Substitutions in a minibinder against Ivy

The target was inhibitor of vertebrate lysozyme (Ivy) from Hyphomicrobiales: MRHSLIRALTIAGLTAALGIGAARAEDEYLFDALKKPAYHKAWNAMLASERNVPGWLINFGKGGPGVAGPLKQITVDGRRMQAATVCKPHDCAGNELHILFSLDASSAVGSLVSEGGRPRYLGSPTPGQRMALDRAMTN

The starting design was an 84-residue minibinder: NEEIKEVERDMKDIEEKLRIALSILSENLEFLENVDDDEENEERIKEVEKLVEKDLKVIKSLQKEYKLYKHYYNYLKEKAEEEQ

The two are predicted to dock like this:
Amino acid sequence: MRHSLIRALTIAGLTAALGIGAARAEDEYLFDALKKPAYHKAWNAMLASERNVPGWLINFGKGGPGVAGPLKQITVDGRRMQAATVCKPHDCAGNELHILFSLDASSAVGSLVSEGGRPRYLGSPTPGQRMALDRAMTN
Amino acid sequence: NEEIKEVERDMKDIEEKLRIALSILSENLEFLENVDDDEENEERIKEVEKLVEKDLKVIKSLQKEYKLYKHYYNYLKEKAEEEQ
Repeated sequence: MRHSLIRALTIAGLTAALGIGAARAEDEYLFDALKKPAYHKAWNAMLASERNVPGWLINFGKGGPGVAGPLKQITVDGRRMQAATVCKPHDCAGNELHILFSLDASSAVGSLVSEGGRPRYLGSPTPGQRMALDRAMTN
Repeated sequence: NEEIKEVERDMKDIEEKLRIALSILSENLEFLENVDDDEENEERIKEVEKLVEKDLKVIKSLQKEYKLYKHYYNYLKEKAEEEQ
């Protein structure tokens, strides 16, 4: 019984490791969203209260390089929000930001890992938002 | 074009790490499949079960990283086509 389940996990794991889900055509990439004034303002407001923001992240907010994916809608505390991830080029593991925008992009909160350290919350996320950010960090 | 090539190189490196991690997982699962489940092997079984858990976490982390790189790669390719 234990061994049969383990074999099933191996087969599924190999298939999943080589299978890559594509972003949906309607999903907006974080790069393009940040060109919009509301998103850019929310991004900057989230970072404005923080000390020691890594340079790669500051540069990304100005249009610099970053390994980023699309915005995806999720539900947090009964409200729809937009989740995205960006990581440091060539150093993605341990240098990543998970961000939640409100649906209208009026606010943003995030979770940042730098140099493999503990996650640091940005923008004062609520407890439910912290749980969503933690789930994104570990998944 | 140079950034696209760098991303391709990074993705190839992740693919190799995934191949290695999956091979390690497979070896540990084969041990668990073939070992006699008795008191003599109890400690070793628990040790290898912990290794499998670690192996799965490594693989999941690499898959997450690869998925994000693939999104970025597609974005760069799409933007390069729009500028032509």

The site centred on Ivy loop residues V67 and A68 and strand residues T85 and C87. Around them lay Ivy's aromatic Y29 and F31, its H90 loop, acidic E96 and chain end at N139. The binder's second helix covered this surface, while both helices also touched Ivy's N-terminal segment. All structures and outcomes here were computed, and none was measured.

Step 1 was K64->R+K67->R+H71->L, in the second helix. K64 had paired with Ivy E96, K67 had no steady partner, and H71 had touched Ivy A23, Y29, G69 and P70. The variant was predicted to perform better than the start, and all three substitutions were kept. R64 retained the salt bridge and packed against Ivy M137, R67 hydrogen-bonded to Ivy's N139 backbone, and L71 kept a backbone bond to Ivy Y29. Arginine's reach and multiple hydrogen-bond donors may have helped, though no substitution was isolated.

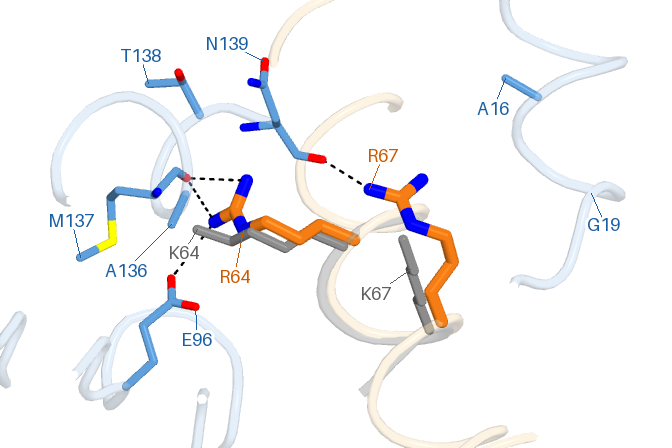
K64->R+K67->R near Ivy E96, M137 and N139, with old side chains gray, new ones orange and target residues blue. In every panel, a dashed line is a polar contact in that particular model; the text follows the consensus of the predictions, so the two can differ.

Step 2, E6->R+D10->Y, replaced two first-helix acids that contacted Ivy H90. The modelled binder fell far short of the best design so far. Neither new residue held a contact and the pose shifted, suggesting that the acids had helped position the binder.

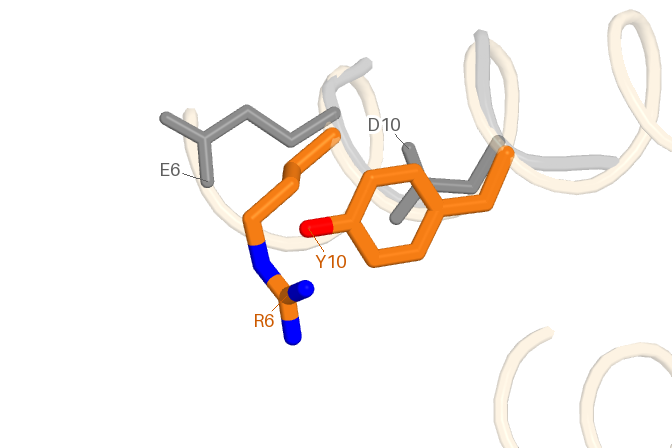
E6->R+D10->Y, with the two binders superposed.

Step 3 was L29->I+L68->V+N74->K. L29 had touched Ivy I6 and T10, L68 had nestled among Ivy V67, A68, T85 and C87, and N74 had been free. It was a large downgrade to predicted binding. I29 and K74 only grazed Ivy, and V68 lost Ivy C87, probably because valine was too short.

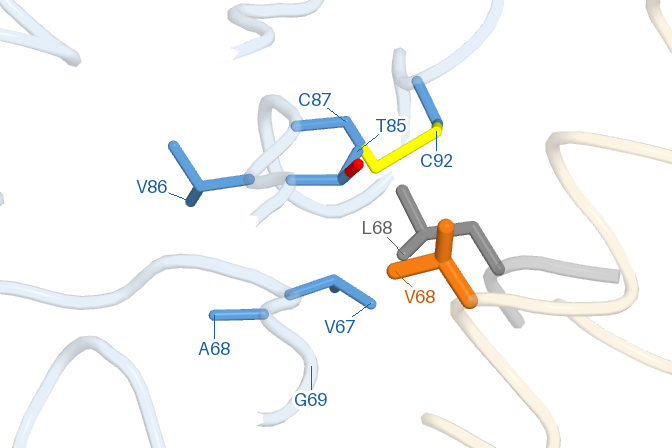
L68->V among Ivy V67, A68, T85 and C87.

Step 4, Y69->S+Y72->Q, replaced tyrosines flanking Ivy V67, with Y69 also touching Ivy H90 and C92, and Y72 touching Ivy F31. In silico, it looked like a severe downgrade. The binder could not be placed reliably, perhaps because smaller polar groups could not replace the rings' broad packing surfaces.

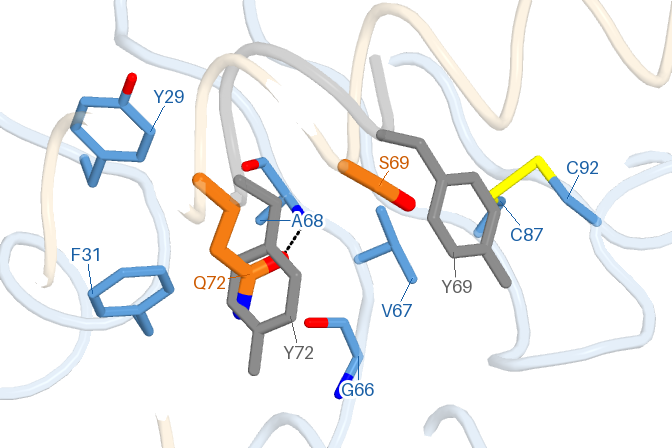
Y69->S+Y72->Q beside Ivy F31, V67 and C92.

Step 5 was K17->F+Q63->K+R64->E. K17 had been free, Q63 had touched Ivy A17, and R64 had paired with Ivy E96. The design became a much weaker predicted binder. No dependable pose emerged, and repulsion between E64 and Ivy E96 was a plausible cause.

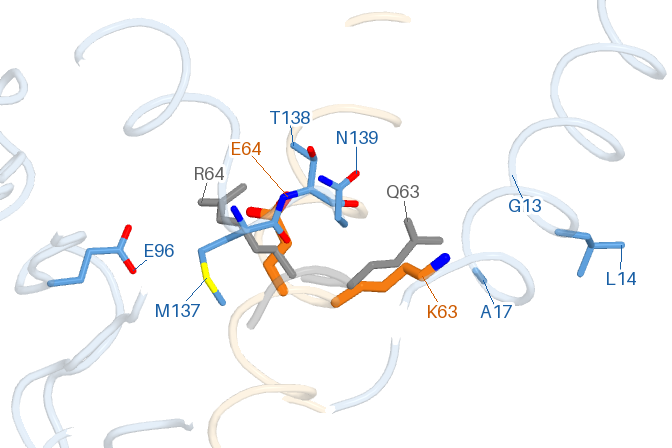
Q63->K+R64->E near Ivy A17, E96 and M137.

Step 6 was L29->F+E65->K+Y75->F. L29 had touched Ivy I6 and T10, E65 had lain against Ivy C92 and A93, and Y75 had joined Ivy Y29 and F31 while hydrogen-bonding to Ivy D32. The modelled interface was far less stable. F29 lost Ivy T10, while K65 and F75 kept their packing. The missing hydroxyl bond or the charge reversal could also have contributed.

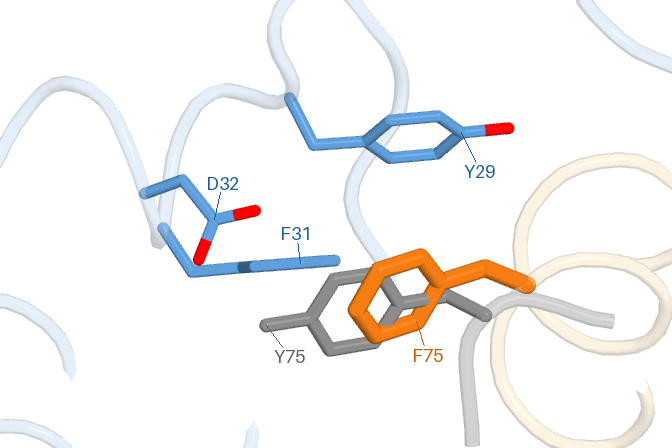
Y75->F beside Ivy Y29, F31 and D32.

Step 7, I45->W+R67->T+Y75->W, changed residues touching Ivy's R2, N139 and aromatic pair, respectively. The variant was predicted to perform worse than the best design so far. W45 added Ivy I6 and W75 kept the aromatic packing, but the hydrogen bonds to Ivy N139 and D32 disappeared, possibly outweighing that gain.

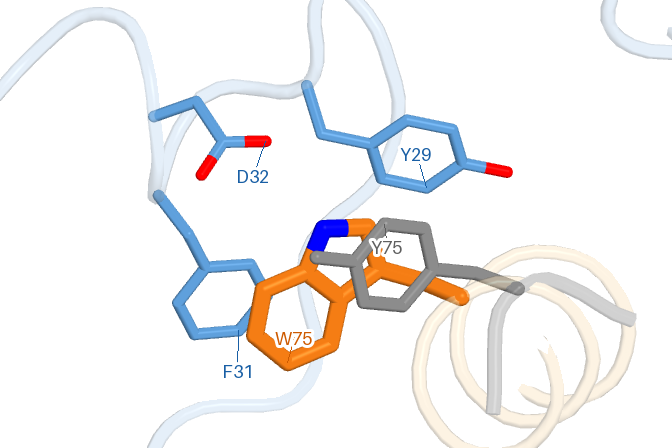
Y75->W beside Ivy Y29, F31 and D32.

Step 8 was E49->R+Y69->D. E49 had paired with Ivy R2, and Y69 had covered Ivy V67 and C92. The computed binder underperformed by a wide margin. R49 found no partner, D69 only brushed Ivy V67, and the first helix lost Ivy H90 as the pose shifted. A short acid probably suited this nonpolar patch poorly.

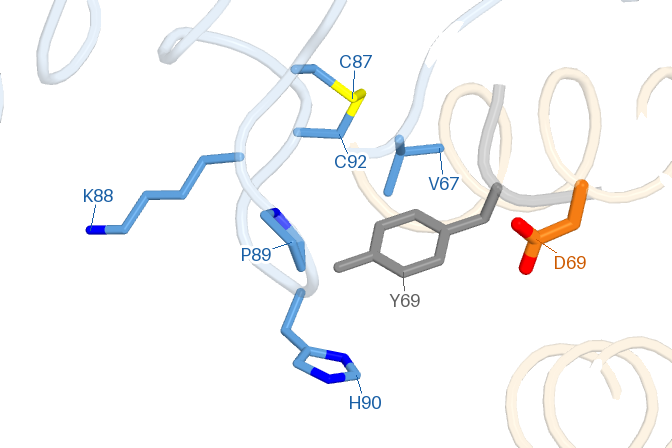
Y69->D near Ivy V67, H90 and C92.

Step 9, L29->F+L68->I, replaced the leucines at Ivy's N-terminal segment and central pocket. It amounted to a large downgrade in expected binding. F29 added Ivy R7, but I68 lost Ivy A68 and C87. Isoleucine matches leucine in size but branches nearer the backbone, so shape seemed to matter.

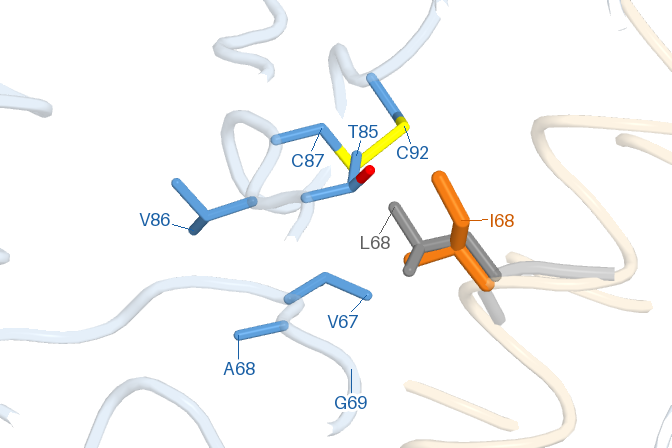
L68->I among Ivy V67, A68, T85 and C87.

Step 10, L29->M+E49->R+L68->F, changed the same leucines and the acid paired with Ivy R2. In silico, it looked much worse. With no trustworthy pose, contacts offered no explanation, though phenylalanine may have crowded the pocket.

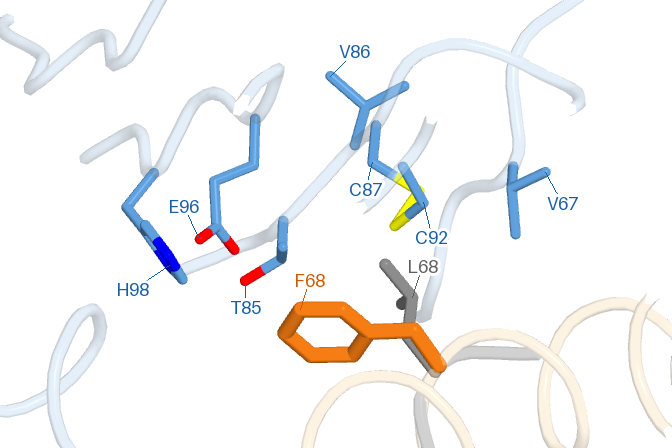
L68->F, overlaid on the earlier pose, near Ivy V67, T85 and C87.

Step 11 was D10->Q+K60->Y+R64->H. D10 had bonded to Ivy H90, K60 had grazed Ivy's chain end, and R64 had bridged Ivy E96 and M137. The design became a weaker predicted binder. In a shifted pose, Q10 skimmed Ivy H90, Y60 met Ivy A93, and H64 hydrogen-bonded to Ivy E96. Shorter and mostly neutral, histidine probably could not make up for arginine's salt bridge.

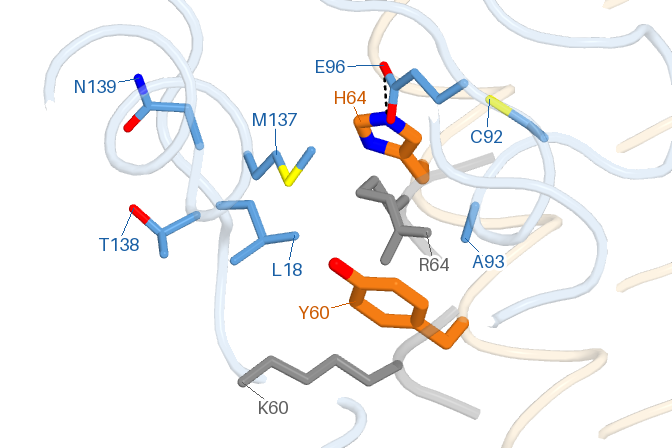
K60->Y+R64->H near Ivy C92, A93 and E96.

Step 12, D10->L+L68->Y, replaced a partner of Ivy H90 and the pocket leucine. The interface was predicted to be far less stable. No convincing placement was found, consistent with tyrosine overfilling the pocket, although L10 also lacked aspartate's hydrogen-bonding group.

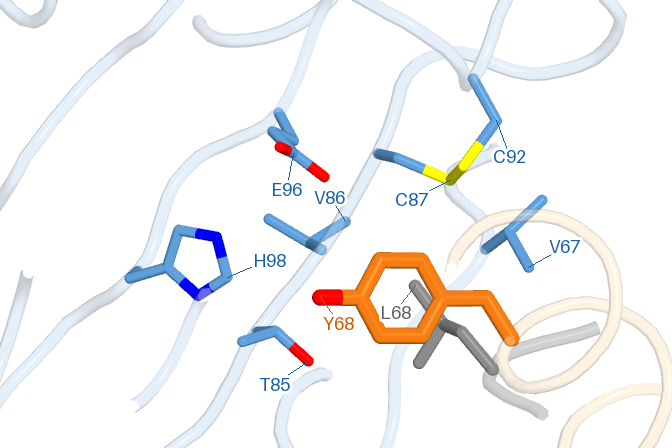
L68->Y near Ivy V67, T85, C87 and H98.

Step 13 was L56->R+E65->I+Y75->M. L56 had grazed Ivy T10, E65 had touched Ivy C92 and A93, and Y75 had met Ivy Y29, F31 and D32. The variant was predicted to perform on par with the best design so far, and was not kept. R56 was free, while I65 and M75 preserved the packing. The bond to Ivy D32 thus seemed dispensable, unless another substitution offset its loss.

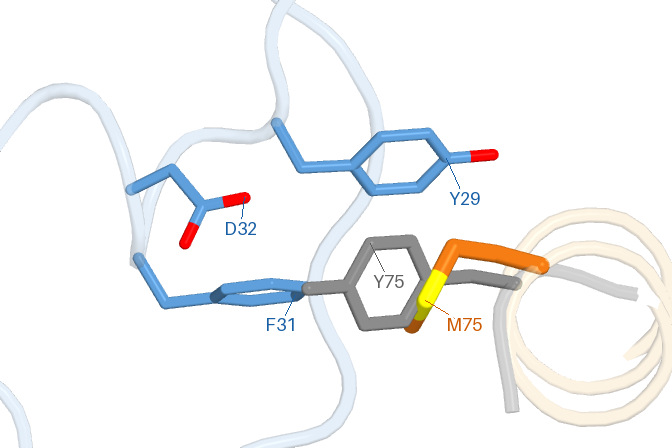
Y75->M beside Ivy Y29, F31 and D32.

Step 14 was L25->K+Y69->F. L25 had rested on Ivy T10, and Y69 had hydrogen-bonded to Ivy's H90 backbone. The modelled binder greatly underperformed. K25 only brushed Ivy L9, and F69 kept its packing without the bond. The tyrosine hydroxyl probably mattered, though K25 may have shared the blame.

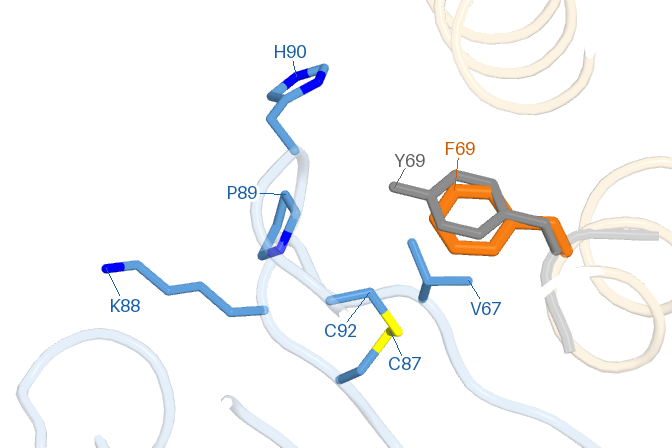
Y69->F near Ivy V67, H90 and C92.

Step 15 was R67->E+Y72->R. R67 had bonded to Ivy N139, and Y72 had lain against Ivy F31 and V67. This was a major downgrade to predicted binding, and the pose was left uncertain. An acid near Ivy's terminal carboxylate and a charge against nonpolar side chains were both plausible liabilities.

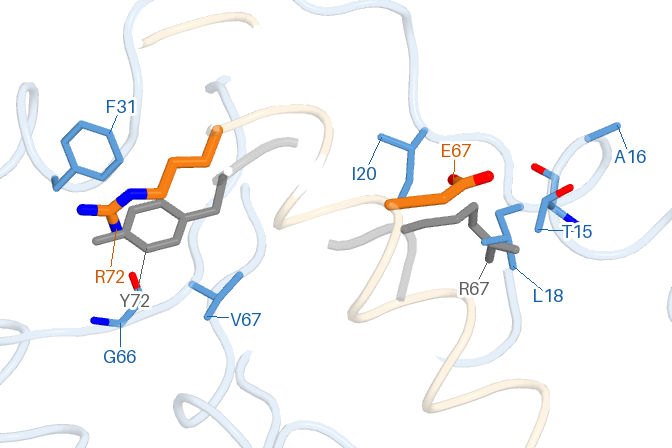
R67->E+Y72->R near Ivy I20, F31 and V67.

Step 16 was D37->Y+E49->W+K70->W. Binder loop residue D37 and helical E49 had paired with Ivy R2, and K70 had touched Ivy I20. In silico, it looked like a downgrade. W70 kept its contact, but Y37 and W49 found none, so the lost salt bridges or neighbouring N-terminal contacts may have counted.

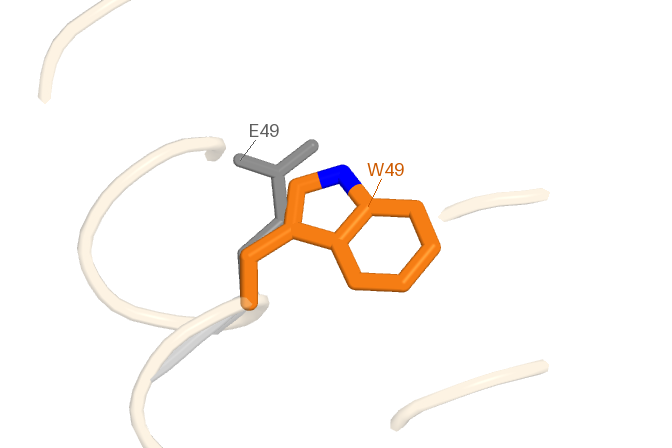
E49->W, with the two binders superposed.

Step 17 was D37->E+E65->A. D37 had paired with Ivy R2, and E65 had lain against Ivy C92 and A93. The design became a much tighter predicted binder, and both substitutions were kept. E37 had no steady partner and some contacts with Ivy's N-terminal segment faded, but A65 retained its packing, S61 bonded to Ivy's G94 backbone, and L68 gained Ivy V86. Small, helix-favoring alanine may have let the helix settle closer, though it was not tested alone.

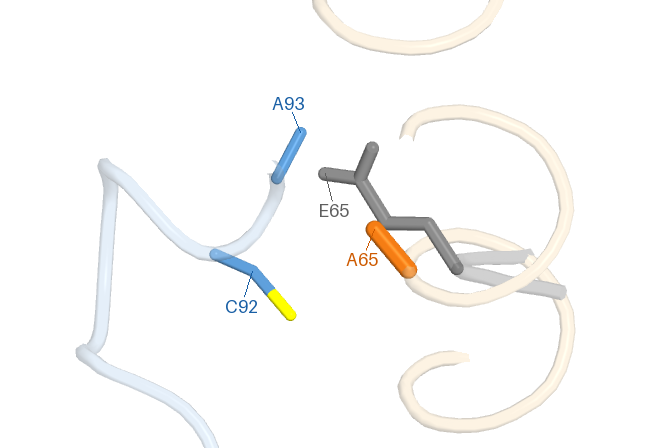
E65->A beside Ivy C92 and A93.

Step 18 was R67->N+Y72->W+Y75->F. R67 had bonded to Ivy N139, and the tyrosines had covered Ivy Y29, F31 and V67. The modelled interface was far less stable than that of the best design so far. W72 kept its partners, but N67 lost contact, F75 only grazed Ivy F31, and L71 lost its bond to Ivy Y29. The larger tryptophan may have nudged this end of the helix away.

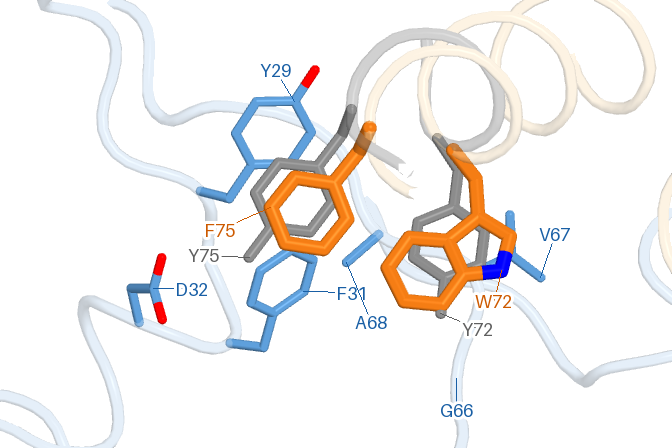
Y72->W+Y75->F near Ivy Y29, F31 and V67.

The overall best design, from step 17, carried D37->E+K64->R+E65->A+K67->R+H71->L and was predicted to be far better than the start, with a confidently modelled interface: NEEIKEVERDMKDIEEKLRIALSILSENLEFLENVDEDEENEERIKEVEKLVEKDLKVIKSLQRAYRLYKLYYNYLKEKAEEEQ

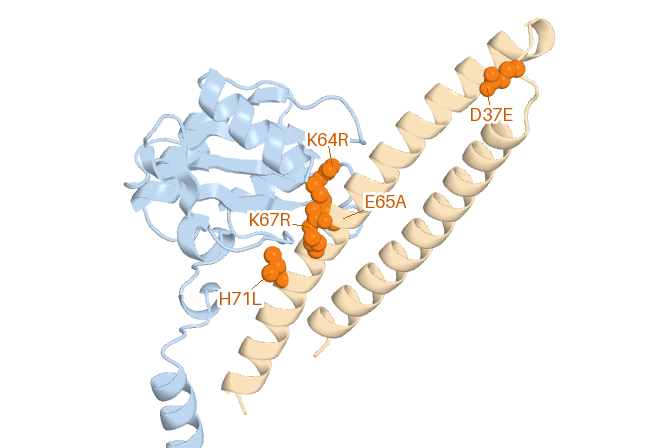
The final complex, with Ivy pale blue, the binder pale orange and substituted side chains as orange spheres.

The predictions favored an interface carried by the binder's second helix: leucine at 68 in the pocket lined by Ivy V67 and C87, tyrosine at 69 bonding to Ivy's H90 backbone, and tyrosine at 72 against Ivy F31. Around that core, they favored arginines at 64 and 67 facing Ivy's E96 and chain end, alanine at 65, aspartate at 10 beside Ivy H90, and tyrosine, or possibly methionine, at 75. Contacts with Ivy's N-terminal segment appeared less essential. Designs fared worse with beta-branched or aromatic residues at binder position 68, acids at 64 or 67, or any tested replacement of D10, Y69 or Y72. Because substitutions always came in groups, each preference remained an inference.